Researcher: The target is the ICEBs1 excisionase from Bacillota, with this sequence: MSRDRKIVNIDRKEDELSQITMLNAKDVQKILQVSQAKAYEIIRSLNMELKEKGFYVLQGKINKDYFEERFYGKG

The starting nanobody, numbered sequentially along its chain, is: QVQLQESGGGLVQAGGSLRLSCAASGNIADSLYAGWYRQAPGKERELVAGIKIVGVTDYADSVKGRFTISRDNAKNTVYLQMNSLKPEDTAVYYCAVSDDIGGFGIDAMDYWGQGTQVTVSS

Folding the sequences together gives this model.
């Protein structure tokens, strides 16, 4: 953990590097079966939530773990 | 831009079943959240059942095992199958959908139907 602070929320097998996987609009469109325009809107909205929580974001991409929590998580 | 119309409500005896339908005038394939809510006289509107675009569902504890929400994007329709109905299920039932990532909260819903009355007699 102290070895790699960019992945702050998992915990982690000793020798397994935690990698941040990003989804682009094409990935979101495939996963959700939405229009391309909607996929970009979703990415923008999720990144606004992450920015409000103090995270840096990449334009046009969304952290896969956050995407999955918001859509596949309960609640 | 989306108009919702509920149908399938009515009077039913306790233990009976009803199937509510929510027909949308616009395309709901891009709607991220859809849900059924109810409001009995003198009570606040509450979530009964919700469904995310990926198919994950959420149910009020009082209806788990008795109600099933589903959506059919090809028919532009959201359904609520209501089994083993009880008098306390009596309420106006509302359909709602959201185009955004706000969840199932009442304040997060973008479009609401007009409601359909469900009355369960003993």
């Amino acid at each position: 953990m102290s070895r790699d602070r960019k992945i702050v929320n998992i915990d982690r097998k000793e020798d397994e590097l935690s990698q941040i996987t990003m989804l682009n609009a094409k990935d979101v469109q495939k996963i959700l079966q939405v229009s391309q325009a909607k996929a970009y809107e979703i990415i923008r909205s999720l990144n606004m939530e992450l920015k409000e929580k103090g995270f840096y974001v990449l334009q046009g991409k969304i952290n896969k773990d956050y995407f999955e929590e918001r859509f596949y998580g309960k609640g | 831009q989306v108009q919702l119309q509920e149908s399938g409500g009515g009077l039913v005896q306790a233990g009976g079943s009803l199937r509510l339908s929510c027909a949308a005038s616009g395309n709901i394939a891009d709607s991220l959240y859809a849900g059924w809510y109810r409001q009995a006289p003198g009570k606040e509107r509450e979530l009964v059942a919700g469904i995310k675009i990926v198919g994950v569902t959420d149910y009020a504890d009082s209806v788990k095992g008795r109600f099933t929400i589903s959506r059919d994007n090809a028919k532009n329709t959201v359904y609520l199958q209501m089994n083993s109905l009880k008098p306390e299920d009596t309420a106006v039932y509302y359909c709602a959908v959201s185009d955004d990532i706000g969840g199932f909260g009442i304040d997060a819903m973008d479009y609401w139907g007009q409601g359909t009355q469900v009355t369960v007699s003993s």

Modeller: All structures here are computed, and every effect on binding is predicted from them rather than measured.

Researcher: What does L32->I do in the binder's CDR1?

Modeller: Predicted binding is about the same, so the starting design remains the baseline. Like leucine, isoleucine rests against the target's I42 and F71, although binder K52 loses its contact with F71. The two side chains match in size and are both nonpolar, which probably lets either cover this hydrophobic patch.

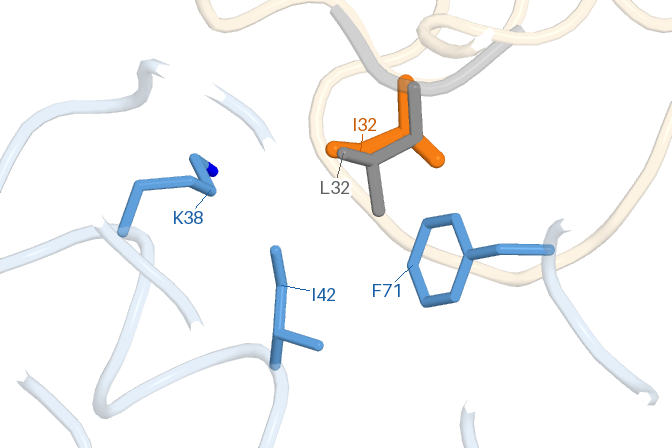
L32->I beside target K38, I42 and F71, with the old side chain in gray, the new one in orange and target residues in blue. The close-ups each come from a single predicted structure, whose polar contacts are dashed; the discussion ignores those that don't recur across predictions.

Researcher: How about G102->E + F104->T, in CDR3?

Modeller: The modelled interaction gets weaker. Where glycine only grazed the target's R70, glutamate lies against it and forms a salt bridge, while threonine gives up the phenylalanine's faint contact with target G75. Binder I101 trades target S45 for R70 and F71, and binder K52 loses its contacts with F71 and G73. The salt bridge apparently does not make up for the other changes, though neither substitution can be blamed individually.

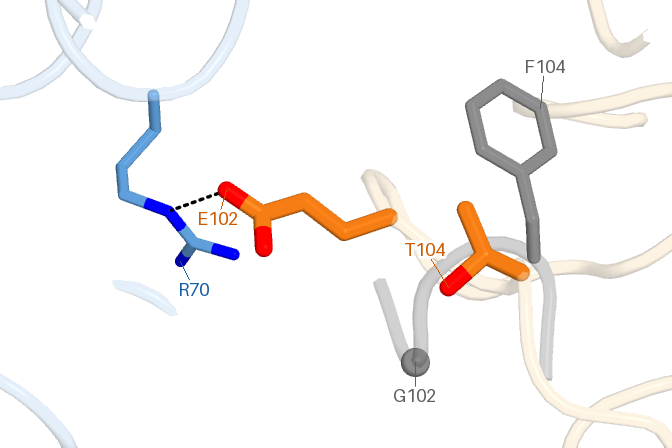
G102->E + F104->T near target R70, with the old binder laid onto the new pose.

Researcher: And I101->N, in the same loop?

Modeller: That is predicted to diminish binding. Isoleucine lies against S45, L46 and E49 on a target helix, and its backbone hydrogen-bonds to R70. With asparagine, no reliable binding arrangement emerges. A polar amide is probably a poor replacement for a hydrocarbon side chain next to L46.

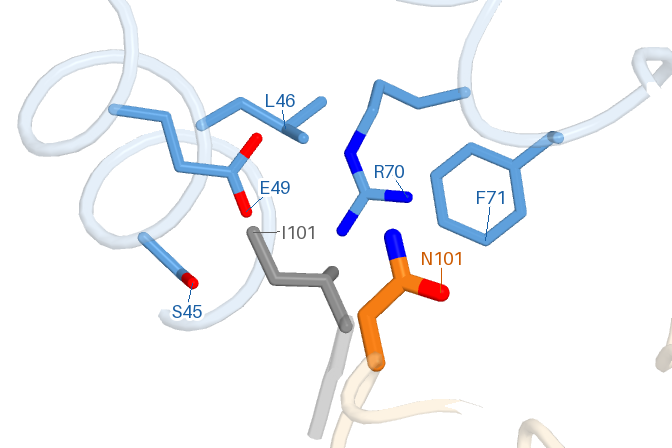
I101->N with target S45, L46, E49, R70 and F71.

Researcher: What happens with Y33->G, in CDR1?

Modeller: Predicted binding hardly changes, and the baseline stays. The tyrosine only brushes target R70, and glycine has no lasting contact. Elsewhere, binder L32 reaches target K38, binder I101 trades S45 for R70 and F71, and binder K52 loses its hold on R70 and F71. In this baseline the ring seems to contribute little.

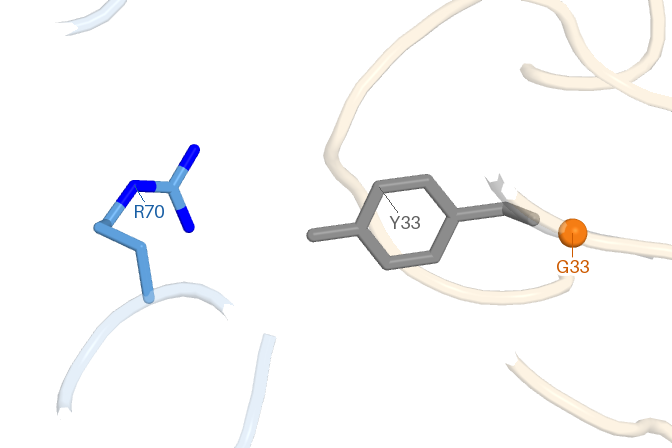
Y33->G beside target R70.

Researcher: What does V54->T do in CDR2?

Modeller: Predicted binding is stronger, and this variant becomes the baseline. Threonine has nearly the shape of valine and keeps its packing against the target's F71 and Y72. It also adds a hydrogen bond to the backbone of F71. The likely benefit is that a hydroxyl finds a polar partner without disturbing the fit against the rings.

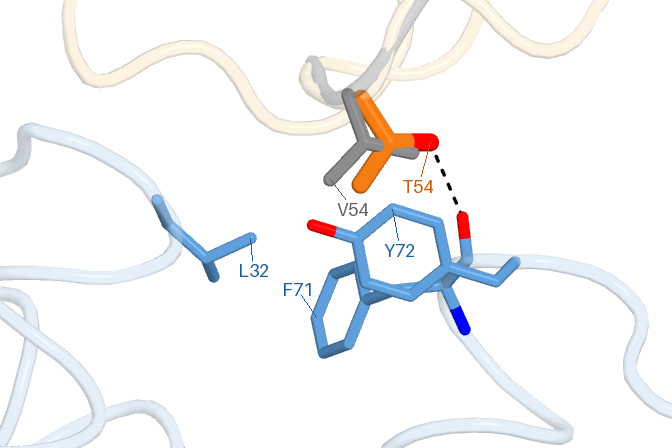
V54->T with target L32, F71 and Y72.

Researcher: With T54 in place, what about Y33->F?

Modeller: The modelled interaction is essentially unchanged, so tyrosine stays. Both rings merely skim the target's R70. Removing the hydroxyl presumably matters little when the side chain is so loosely engaged.

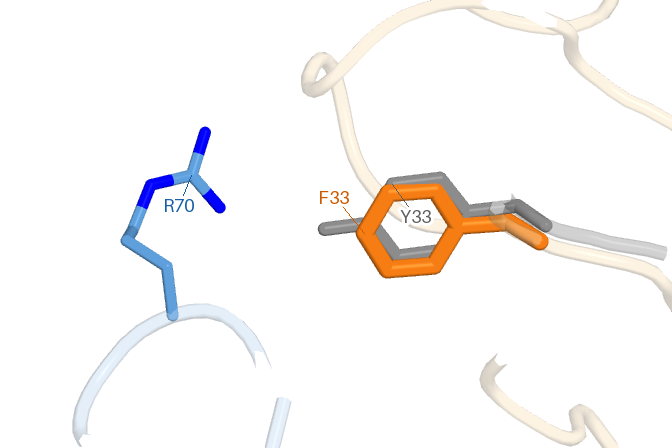
Y33->F beside target R70.

Researcher: How does L32->H + I101->A fare?

Modeller: Predicted binding is much weaker, and the variant has no dependable pose. Histidine brings a polar ring to where leucine met target I42 and F71, while alanine removes most of the side chain that covered S45, L46 and E49. Both plausibly erode hydrophobic packing, but their shares cannot be separated.

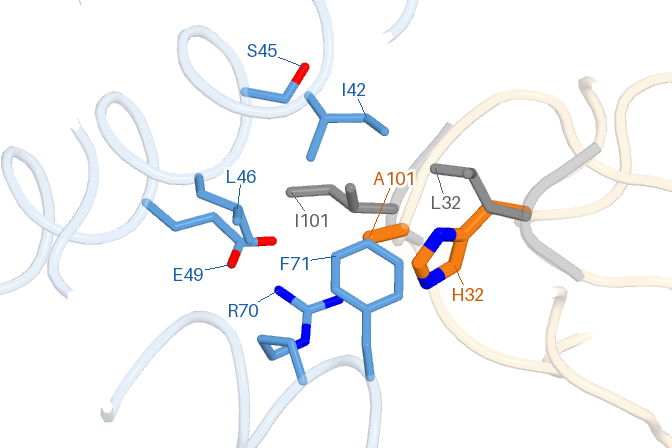
L32->H + I101->A laid onto the earlier design's pose, with target I42, S45, L46, E49, R70 and F71.

Researcher: And L32->V + V56->L, spanning CDR1 and CDR2?

Modeller: This pair is predicted to diminish binding sharply. In the baseline, binder L32 touches target I42 and F71, and binder V56 touches Y72, but the variant cannot be placed with confidence. Both residues remain nonpolar, so shape is the likelier issue. Valine may be too short at 32, or leucine may sit awkwardly at 56.

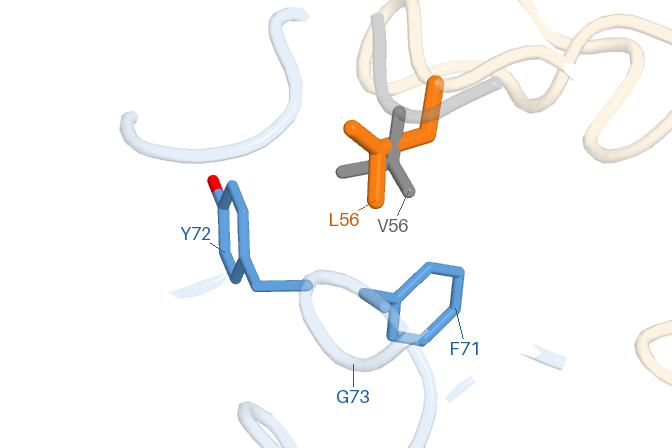
The V56->L substitution with target F71, Y72 and G73.

Researcher: What about V56->T + I101->L?

Modeller: The modelled interaction gets weaker. Threonine stays against target Y72 and adds a hydrogen bond to its backbone. Leucine keeps S45, L46 and the backbone bond to R70, and trades E49 for packing against R70 and F71. Binder Y33 also gains a hydrogen bond to target R70, and the backbone of binder T57 gains one to K74. These contacts do not explain the decline, but they show that extra hydrogen bonds need not improve a prediction.

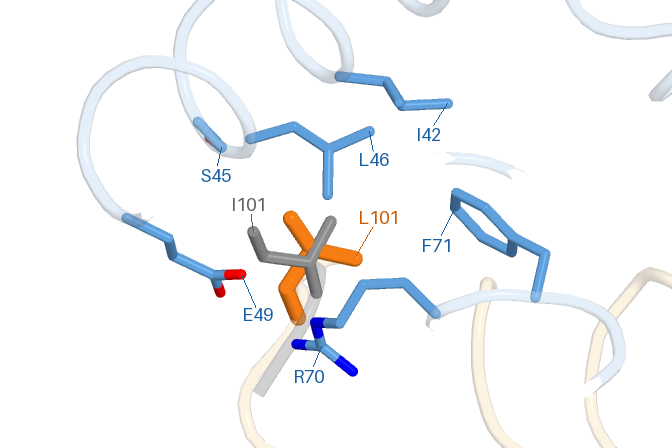
The I101->L substitution with target I42, S45, L46, E49, R70 and F71.

Researcher: What comes of K52->R + I101->V, in CDR2 and CDR3?

Modeller: Together they are predicted to boost binding, and both enter the baseline. Arginine keeps lysine's hydrogen bond to the backbone of target R70 and its contact with F71, and its broader side chain also reaches Y72. Valine holds on to S45 and L46 and picks up I42, while the contact with E49 and the backbone bond to R70 drop out in this model.

Other residues adjust too. Binder L32 meets target K38, binder Y33 now touches F71 and hydrogen-bonds to the backbone of R70, and binder D30 lets go of V34 and S35. The nanobody may be settling more closely around the target's aromatic pair, though neither substitution can take the credit alone.

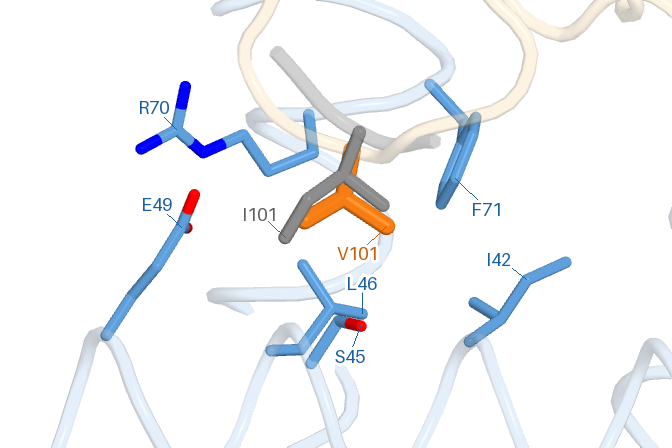
The I101->V substitution with target I42, S45, L46, E49, R70 and F71.

Researcher: On that baseline, what does V56->P do?

Modeller: Predicted binding becomes far weaker. Proline still touches target Y72 as valine did, but binder L32 loses target K38, and binder I53 loses the target's own L32. Proline restricts the backbone and has no amide hydrogen, so it may distort CDR2 and unsettle contacts beyond its own.

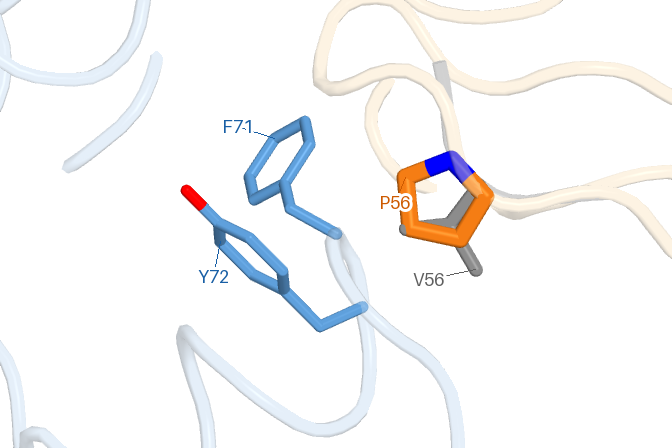
V56->P with target F71 and Y72.

Researcher: How about L32->Y?

Modeller: The modelled interaction gets much weaker, with no trustworthy pose. The binder's leucine sits among target K38, I42 and F71. Tyrosine is longer, rigid and tipped with a hydroxyl, and it probably cannot fit that space.

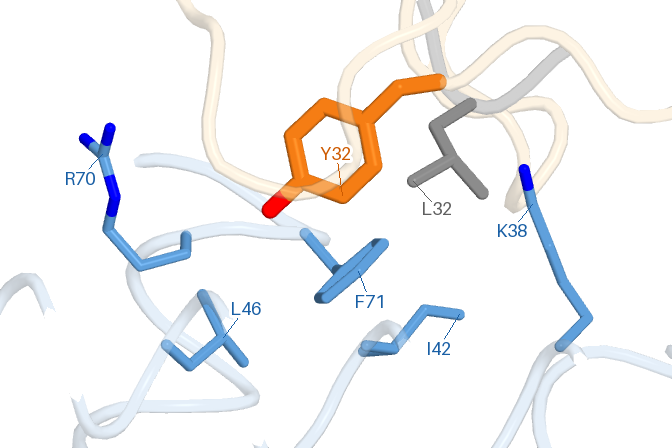
L32->Y with target K38, I42, L46, R70 and F71.

Researcher: What does Y33->F do now that R52 and V101 are present?

Modeller: Here predicted binding is stronger, and F33 joins the baseline. Tyrosine touched target F71 and hydrogen-bonded to the backbone of R70. Phenylalanine gives up that bond and packs against both residues. The same substitution was neutral when the ring was hardly engaged. Now that it is part of the interface, a purely nonpolar ring may nestle better, with no hydroxyl to accommodate.

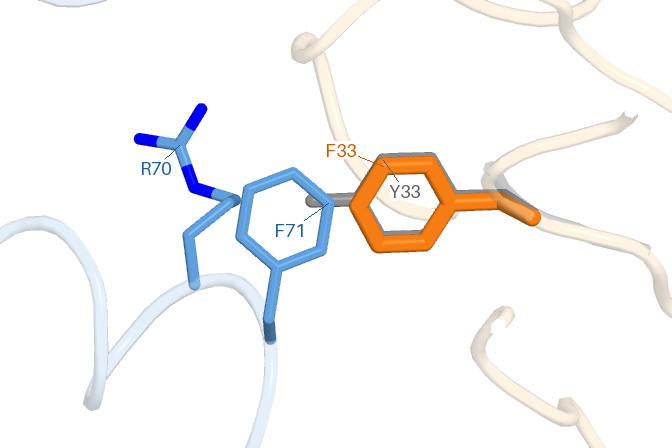
Y33->F with target R70 and F71.

Researcher: And V56->F?

Modeller: Predicted binding stays about level, so valine is retained. Phenylalanine leans on target Y72 just as valine does, while binder I53 loses its contact with target L32. There seems to be room for a larger side chain at 56, but the ring finds no additional partner.

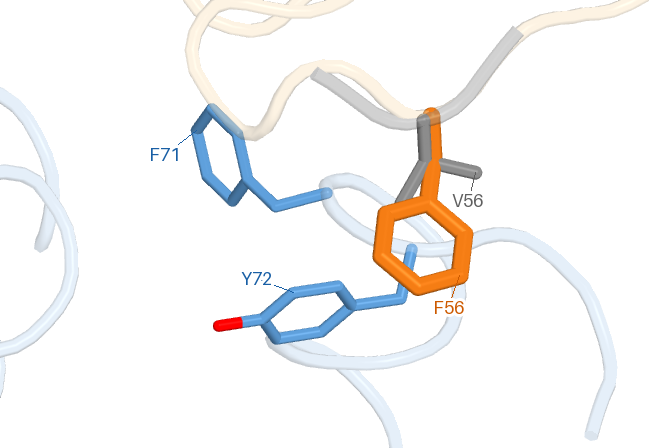
V56->F with target F71 and Y72.

Researcher: What about F33->M?

Modeller: That is predicted to diminish binding greatly, and the complex has no convincing arrangement. Methionine is hydrophobic too, but its flexible chain probably cannot replace the flat surface that phenylalanine presents to target R70 and F71.

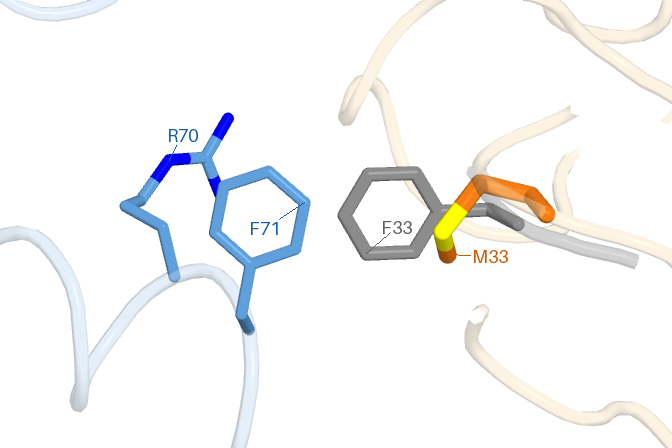
F33->M with target R70 and F71.

Researcher: How does F33->A compare with the baseline?

Modeller: Predicted binding is far weaker. Alanine makes no stable contact where the ring met target R70 and F71. Binder R52 also loses Y72, and binder V101 loses I42 and S45, although binder D30 regains hydrogen bonds to S35 and contact with K38. Glycine was tolerated at 33 in the starting design, so the ring appears to have become a support for its neighbours only as the interface changed.

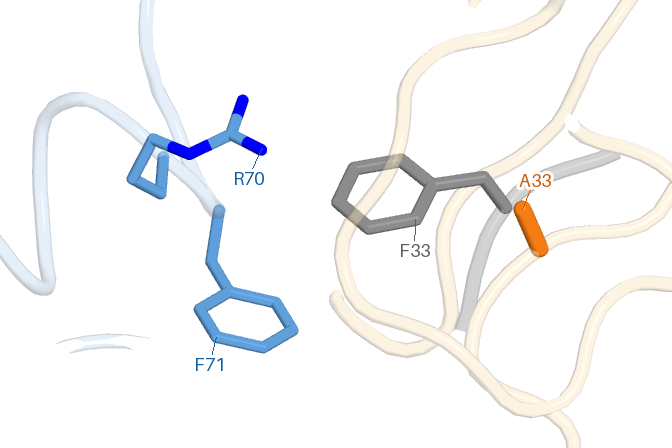
F33->A with target R70 and F71.

Researcher: What happens with L32->F?

Modeller: The modelled interaction gets a great deal weaker. Leucine's contacts with target K38, I42 and F71 give way to an uncertain pose. Phenylalanine fares like tyrosine despite having no hydroxyl, which points to the bulk or shape of the ring as the problem.

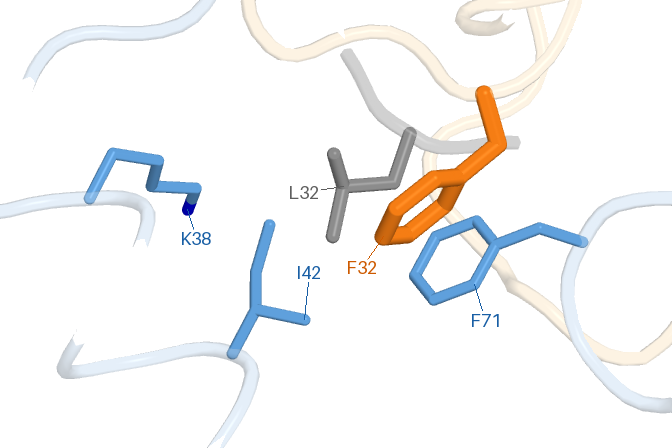
L32->F with target K38, I42 and F71.

Researcher: And F33->P + I106->V?

Modeller: Predicted binding is much weaker, and no reliable pose is found. Proline removes the ring that lay against target R70 and F71, and it constrains CDR1. Binder I106, in CDR3, had no persistent target contact. The other replacements of F33 make proline the likelier cause, but an indirect effect of V106 cannot be excluded.

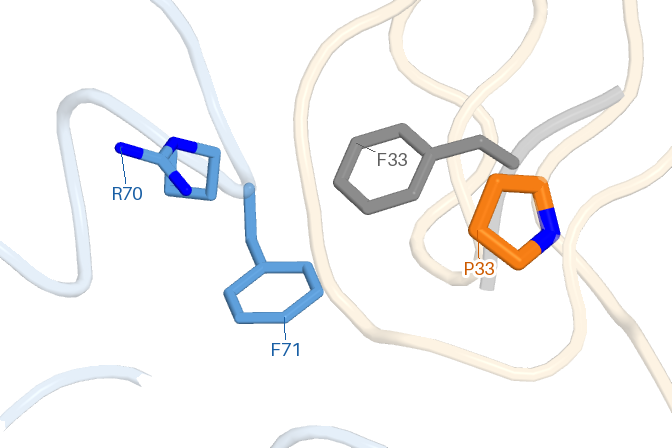
F33->P laid onto the earlier design's pose, with target R70 and F71.

Researcher: What does L32->N + I53->D do?

Modeller: The pair is predicted to diminish binding severely, leaving the placement unresolved. Binder L32 covered target K38, I42 and F71, and binder I53, in CDR2, covered target L32 and F71. An amide and a charged carboxylate would probably be costly to bury against this largely nonpolar surface, though their effects are not separated.

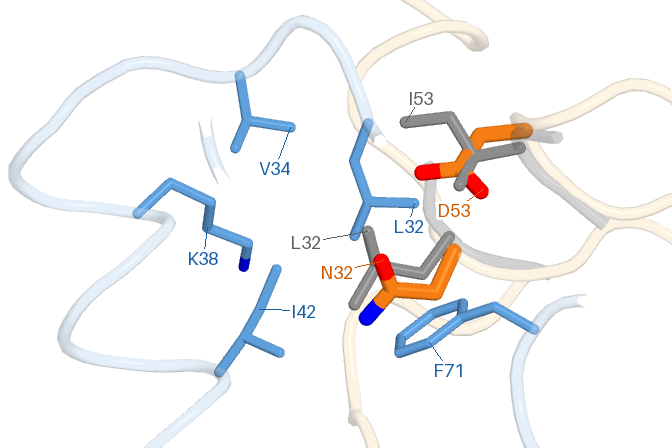
L32->N + I53->D laid onto the earlier design's pose, with target L32, V34, K38, I42 and F71.

Researcher: Which design comes out best overall?

Modeller: The one carrying Y33->F + K52->R + V54->T + I101->V. Its predicted binding is much stronger than that of the starting design, and its interface is modelled with confidence.

Its sequence is: QVQLQESGGGLVQAGGSLRLSCAASGNIADSLFAGWYRQAPGKERELVAGIRITGVTDYADSVKGRFTISRDNAKNTVYLQMNSLKPEDTAVYYCAVSDDVGGFGIDAMDYWGQGTQVTVSS

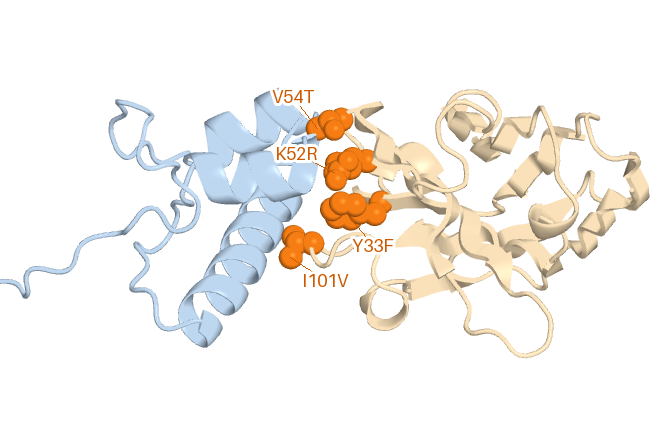
The whole final complex, with the target in pale blue, the binder in pale orange and the side chains that differ from the start as orange spheres.

Researcher: So what does this target want from a binder?

Modeller: The predictions favor close, mostly nonpolar packing around the target's helical residues R70, F71 and Y72, and along the helix bearing K38, I42, S45 and L46. Target F71 is the hub, touched by binder L32, F33, R52, I53 and T54.

In CDR1, they favor a mid-sized aliphatic residue at 32, leucine or, in the starting design at least, isoleucine. Phenylalanine is preferred at 33 once that position is engaged. In CDR2, I53 covers target L32 and F71, while R52 and T54 combine packing with hydrogen bonds to the backbone of R70 and F71 respectively. Valine or phenylalanine serves at 56, against Y72.

In CDR3, they favor a compact, branched hydrophobic residue at 101, although valine's gain comes only in the company of R52. In the final model, V101 covers target I42, S45 and L46, and its backbone hydrogen-bonds to R70. Binder D100 hydrogen-bonds to S45, and the backbone of binder D99 to K38.

The predictions argue against aromatic rings at 32, losing the engaged ring at 33, proline at 56 and asparagine at 101. Polar residues at 32 and 53 also look unfavorable, though that evidence comes only from paired substitutions. Added hydrogen bonds or salt bridges are no guarantee of improvement, and the single substitution that gains both a bond and predicted strength, V54->T, leaves the existing packing intact.